# Side-chain swaps in a minibinder against ribosome-binding factor A

The target is ribosome-binding factor A from candidate-phyla bacteria.

Target sequence: MQGKRLERVNQLIKEEISMLLQRELKDPRLGFVTVTEVDVTTDLKHAKVYVSVLGSEEQWASSFQALQSARGFVSNWLRRHLDLRATPEIAFRPDRSMEHAAHIQSLLAELRGKPDGERAEP

Starting binder: SRAERLARYRRELRRLFGANEEVWDLYTEASPAGDGEREEALRRRLRVLDRMINETGAKLQAA

Modelled complex:
């Protein structure tokens, strides 16, 4: 019961924020962004919103500036559009799959980056 | 040069978002655990990081 409720809340928040970013937020700094995952805490007080940004480092920086500025607006939007008893505090984060992949590649590079061994030490 | 300054500010911004993520994770763990001193300290750090993010963003916009 609890796990299915959290999954539903995660999906509802993801859909609402995706719509908000695409249709309602008129910030020219916001590039092409995709909400990839939402992770709400079990007490519903905090939510991490993972976002992927298509493009250059400039577009990444510009988009995350817009997202940072929009946190209050997004929280208020969720409060008005989702019939939840408590509205979670929002934190935008870079997409987890990109972070995870980069971490794994860095780890693998350390394991096989040296000619004589698969683990490298400084 | 202007290009080097912009690159530094973008790199700083990415670093600041990374630091914010780390502190946020600790903050959300401290809240339900009832560790009020730790929660308050982490909230102060989040406010500082938010300010630094906004300041770095303003420099990028002005450049």
């Amino acid at each position: 019961m609890q796990g299915k409720r959290l999954e539903r809340v995660n999906q509802l928040i993801k859909e609402e924020i995706s719509m908000l970013l695409q249709r309602e937020l008129k910030d020219p700094r916001l590039g092409f962004v995709t909400v990839t995952e939402v992770d709400v805490t079990t007490d519903l007080k905090h939510a991490k919103v993972y976002v992927s940004v298509l493009g250059s480092e400039e577009q990444w920086a510009s988009s995350f500036q817009a997202l940072q500025s929009a946190r209050g607006f997004v929280s208020n939007w969720l409060r008005r559009h989702l019939d939840l008893r408590a509205t979670p505090e929002i934190a935008f984060r870079p997409d987890r799959s990109m972070e995870h992949a980069a971490h794994i590649q860095s780890l693998l590079a350390e394991l096989r980056g040296k000619p004589d061994g698969e683990r490298a030490e400084p | 040069s202007r290009a080097e300054r912009l690159a530094r500010y973008r790199r700083e911004l990415r670093r600041l978002f990374g630091a914010n993520e780390e502190v946020w994770d600790l903050y959300t763990e401290a809240s339900p655990a009832g560790d009020g001193e730790r929660e308050e300290a982490l909230r102060r750090r989040l406010r500082v990081l938010d300010r630094m993010i906004n300041e770095t963003g303003a420099k990028l916009q002005a450049a």

Every structure and outcome here is computed, a plausible prediction that no measurement has checked.

## 1. Ser31Gln

Binder Ser31, in helix 1, only grazes target His46. What does a longer glutamine do there?

Result: The variant ranks far worse than the start, and cannot be placed reliably on the target. So faint an original contact does not explain the drop.

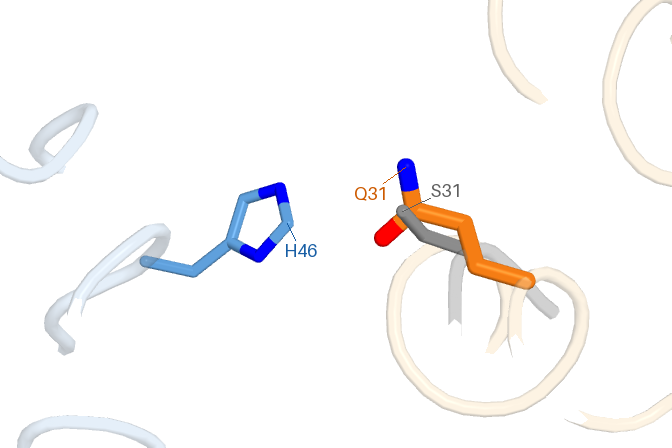
Ser31Gln overlaid on the earlier pose near target His46, with the old side chain gray, the new one orange and target residues blue. In every panel, a dashed line is a polar contact in that particular model; the text goes by what most predictions agree on, which may be fewer bonds.

## 2. Glu21Asp

Binder Glu21, in helix 1, rests against target Arg93, near the like-charged Glu99. What happens with a shorter acid?

Result: Predicted binding is greatly reduced, and no clear pose emerges. Since the charge is unchanged, reach or glutamate's greater preference for helices probably matters.

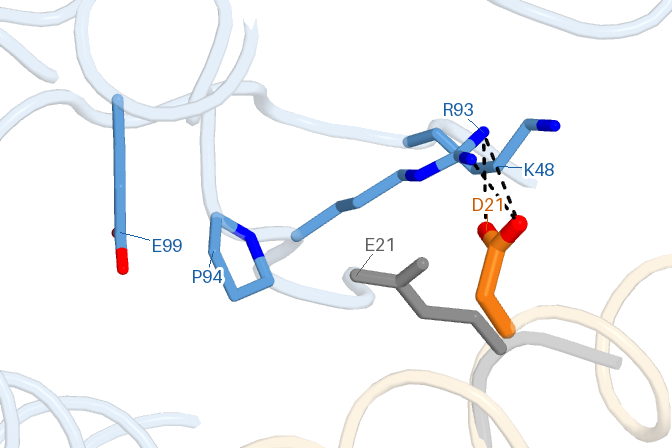
Glu21Asp with target Lys48, Arg93, Pro94 and Glu99.

## 3. Glu21Ala + Tyr27Gln + Arg43Tyr + Gln61Ile

Binder Glu21 and Tyr27 lie against target Arg93 and His46, respectively. In binder helix 2, Arg43 brushes target Glu89, and Gln61 brushes target Arg29 and Gln65. How does replacing them all fare?

Result: The set ranks far worse, with no dependable placement. Losing Glu21 may contribute, given step 2, but no swap is isolated.

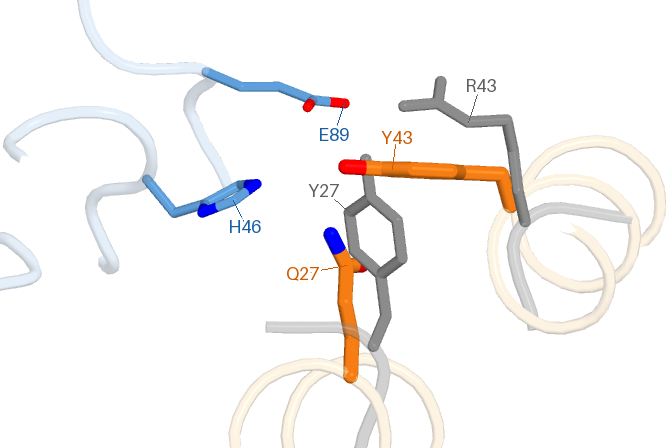
Tyr27Gln + Arg43Tyr overlaid on the earlier pose, with target His46 and Glu89.

## 4. Trp24Ser

Binder Trp24, in helix 1, covers His46, Lys48, Glu89, Ile90 and Ala91 on the target's strands. What follows from a small, polar serine?

Result: The swap is predicted to be strongly deleterious, leaving the pose uncertain. Serine presumably cannot replace the ring's broad packing surface.

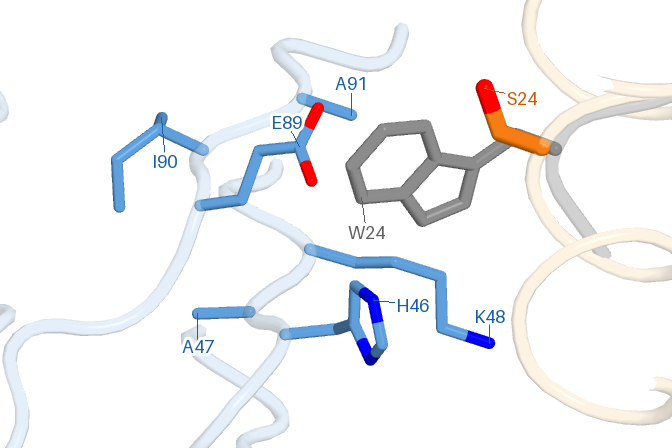
Trp24Ser overlaid on the earlier pose, with target His46, Lys48, Glu89 and Ala91.

## 5. Asp25Glu

Binder Asp25, in helix 1, forms a salt bridge with target Lys48. What does an extra methylene group change?

Result: Predicted binding is sharply reduced, with no convincing arrangement of the complex. Glutamate could form the same bridge, so the contacts offer no clear cause.

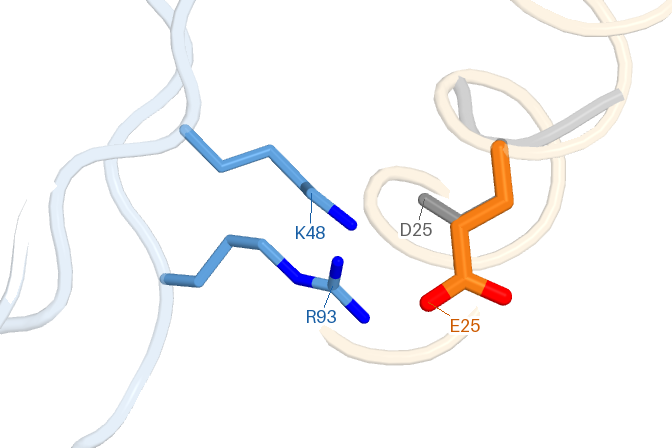
Asp25Glu overlaid on the earlier pose, with target Lys48 and Arg93.

## 6. Arg14Trp

Binder Arg14, in helix 1, makes a salt bridge to target Glu57 and leans on target Trp60. How does an aromatic ring compare?

Result: The swap is predicted to be about neutral, and the start remains the running best. Trp14 meets target Trp60, Pro94, Met98, Glu99 and Ala102, while binder Gln61 gains target Ala61 and Ser62. The salt bridge goes, as does packing by binder Arg10, Leu13 and Ile53 against target Glu58, Ala61 and Gln68. Gains and losses seem to cancel.

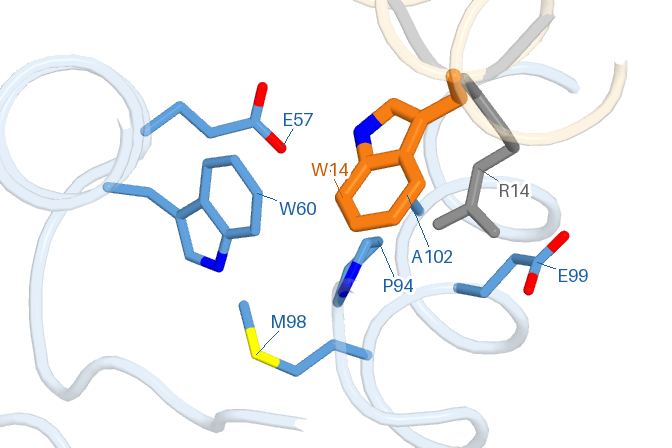
Arg14Trp with target Glu57, Trp60, Pro94 and Met98.

## 7. Asp25Trp

Suppose binder Asp25, the partner of target Lys48, becomes tryptophan. What then?

Result: This ranks far worse and yields no trustworthy pose. Lost charge pairing and added bulk are both plausible causes.

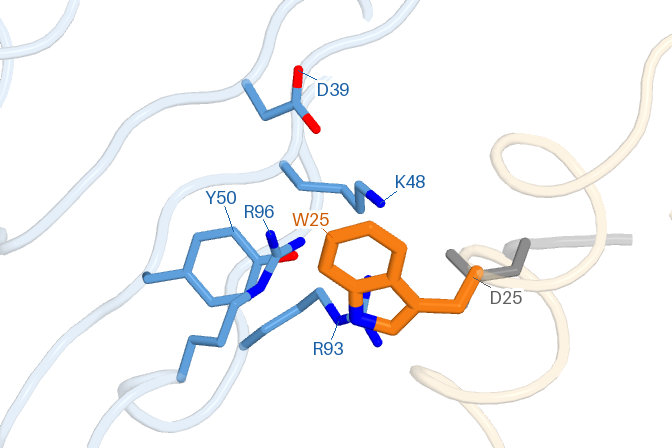
Asp25Trp overlaid on the earlier pose, with target Lys48, Tyr50, Arg93 and Arg96.

## 8. Arg14Met

Return to binder Arg14, beside target Glu57 and Trp60. What does a flexible, nonpolar methionine do?

Result: Predicted binding is improved, and this variant becomes the running best. Met14 nestles against target Trp60 and Pro94. Binder Arg10 now bridges to target Glu57 and touches Trp60, while binder Arg2 pairs with target Glu58. The packing lost in step 6 is lost here too, but methionine appears to suit the nonpolar patch while other arginines serve the acids.

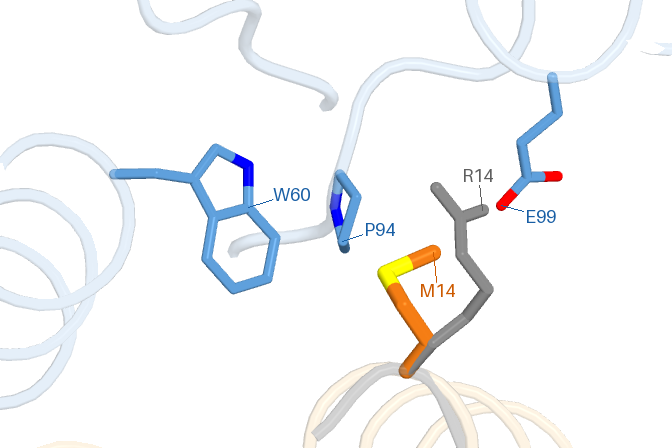
Arg14Met with target Trp60, Pro94 and Glu99.

## 9. Phe17Ala + Asp25Leu + Tyr27Arg + Leu60Tyr

In the running best, binder Phe17 touches target Trp60, Phe64 and Pro94. Binder Asp25 pairs with target Lys48, and binder Tyr27 meets target His46 and Glu89. From helix 2, binder Leu60 contacts target Glu57, Glu58 and Ala61. What comes of changing these together?

Result: The combination is predicted to be highly deleterious, and its placement is unresolved. Removing the phenyl ring or the salt bridge could be responsible, though the effects cannot be separated.

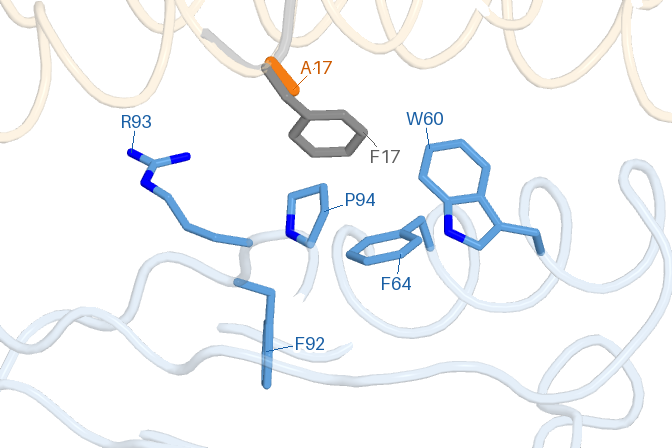
Phe17Ala overlaid on the earlier pose, with target Trp60, Phe64 and Pro94.

## 10. Arg2Glu

Binder Arg2, at the start of helix 1, forms a salt bridge with target Glu58. What does reversing its charge do?

Result: The variant ranks worse. Glu2 sits near target Glu58, so repulsion probably replaces attraction.

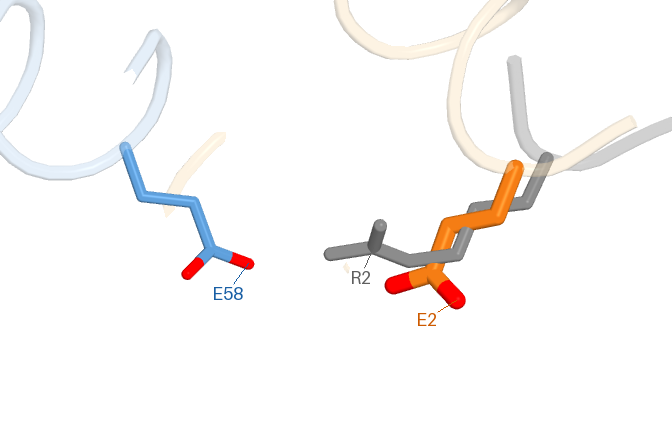
Arg2Glu with target Glu58.

## 11. Arg10Thr

Binder Arg10, in helix 1, pairs with target Glu57 and lies along Trp60. How does a short, uncharged threonine fare?

Result: Predicted binding is reduced. Thr10 still touches target Glu57, without the salt bridge. Binder Arg2, Leu13 and Met14 also lose target Glu58, Trp60 and Pro94, respectively, suggesting that arginine steadies this stretch in this design.

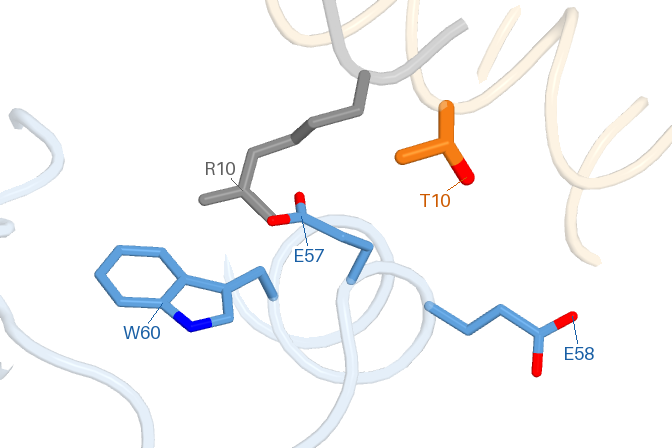
Arg10Thr with target Glu57, Glu58 and Trp60.

## 12. Arg10Thr + Asp25Glu + Ile53Val + Leu60Ile

Binder Arg10 and Asp25 bridge to target Glu57 and Lys48. In binder helix 2, Ile53 skims target Gln68 and Leu60 rests on target Glu57, Glu58 and Ala61. Where does this combination land?

Result: It ranks far worse than the running best. Thr10 touches target Glu57, Glu25 keeps the bridge to target Lys48, and Val53 meets target Gln68, but Ile60 finds no lasting contact. Binder Met14 loses target Trp60 and Pro94, and binder Glu21 stops packing against target Lys48. Thinner packing may explain the fall, with no single swap to blame.

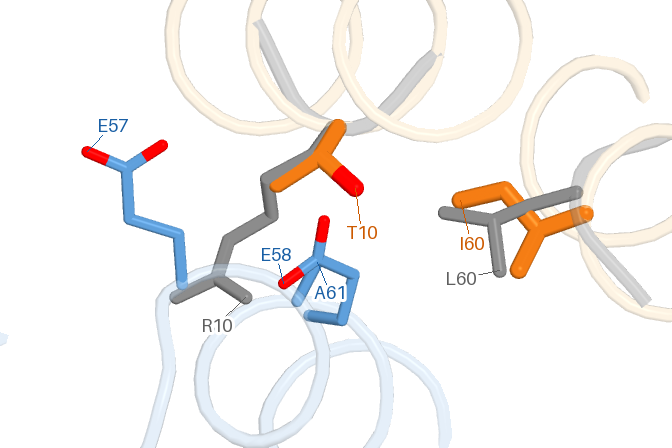
Arg10Thr + Leu60Ile with target Glu57, Glu58 and Ala61.

## 13. Leu13Tyr + Glu21Gly + Asp25Asn + Leu60Lys

Binder Leu13 touches target Trp60, and binder Leu60 meets the same target helix. Binder Glu21 now bridges to target Lys48, Arg93 and Arg96 and hydrogen-bonds to Tyr50, while binder Asp25 shares Lys48. What is the joint effect of these swaps?

Result: Predicted binding is greatly reduced, and no pose is credible. Stripping both acids from a basic patch is a likely, though unisolated, cause.

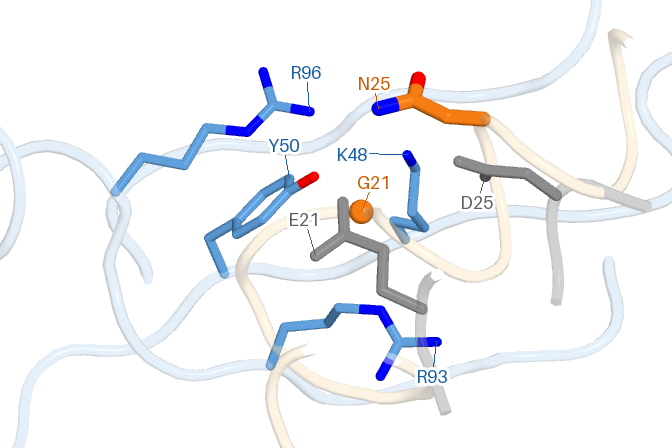
Glu21Gly + Asp25Asn overlaid on the earlier pose, with target Lys48, Tyr50, Arg93 and Arg96.

## 14. Arg10Thr + Tyr27Arg + Thr28Val + Pro32Gln

Along binder helix 1, Arg10 engages target Glu57 and Trp60, and Tyr27 touches target His46 and hydrogen-bonds to Glu89. Binder Thr28 sits on target Thr41 and His46, and binder Pro32 grazes target Asp43. How do the swaps add up?

Result: The set is predicted to be beneficial, and all of it joins Met14 in the running best. Arg27 forms a salt bridge with target Glu89, and Val28 keeps threonine's partners. Gln32 lightly touches target Thr41, Thr42 and Asp43, while Thr10 scarcely reaches target Glu57. Binder Leu6 gains target Glu58, and binder Glu21 nears the like-charged target Glu99.

Because Arg10Thr alone ranks worse, the other swaps presumably compensate, perhaps through the new bridge or the removal of a helix-straining proline.

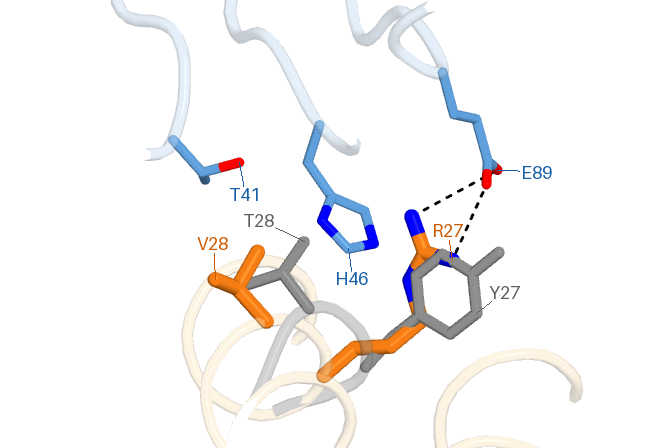
Tyr27Arg + Thr28Val with target Thr41, His46 and Glu89.

## 15. Ala7Glu

Binder Ala7, in helix 1, makes glancing contact with target Glu57. What does an acid do here?

Result: Predicted binding is essentially unchanged, and the swap is not kept. Glu7 hydrogen-bonds to target Ser106, which may only repay the cost of displacing water.

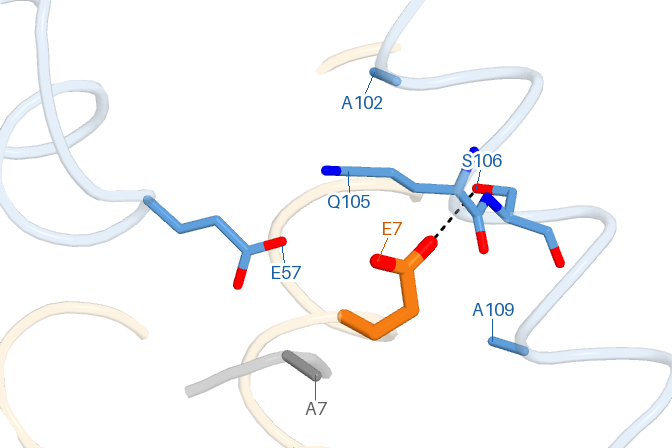
Ala7Glu with target Glu57, Gln105 and Ser106.

## 16. Leu6Arg

Binder Leu6, in helix 1, lies against target Glu58. What changes with arginine?

Result: The variant ranks better and becomes the running best. Arg6 makes a salt bridge with target Glu58, binder Arg2 gives up its own, and the pose shifts. Binder Thr10 settles against target Glu57. Binder Leu13 and Met14 gain target Ala61 while losing target Trp60 and Pro94, respectively. A positive partner probably suits Glu58 better than leucine, though the repacking may also contribute.

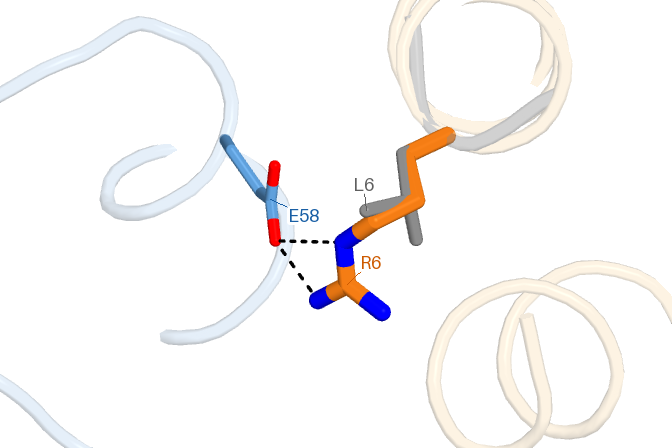
Leu6Arg with target Glu58.

## What the target wants

The overall best carries Leu6Arg + Arg10Thr + Arg14Met + Tyr27Arg + Thr28Val + Pro32Gln. It ranks far better than the start, and its interface is predicted with confidence.

Its sequence: SRAERRARYTRELMRLFGANEEVWDLRVEASQAGDGEREEALRRRLRVLDRMINETGAKLQAA

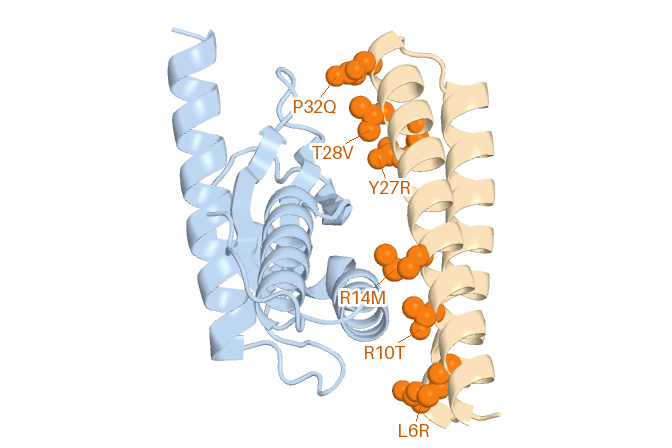
The final complex, with the target pale blue, the binder pale orange and side chains that differ from the start as orange spheres.

The predictions favor a nonpolar core along binder helix 1: a broad aromatic at position 24 over target His46, Lys48 and Ala91, and methionine at 14 beside target Trp60. Binder Phe17 against target Phe64 and binder Val28 against target His46 extend that core, though neither is tested alone.

Around it, they favor complementary charges. Binder Glu21 and Asp25 face the target's Lys48 and Arg93 patch, and an arginine at binder position 6 pairs with target Glu58. Salt bridges from binder Arg27 and Arg43 to target Glu89, and from binder Asp50 to target Arg71, fit the pattern, although their separate worth is unknown.

In the binder, the predictions argue against shrinking Trp24, putting glutamine at 31, placing an acid at 2 beside target Glu58, or altering Glu21 or Asp25, even to the other acid.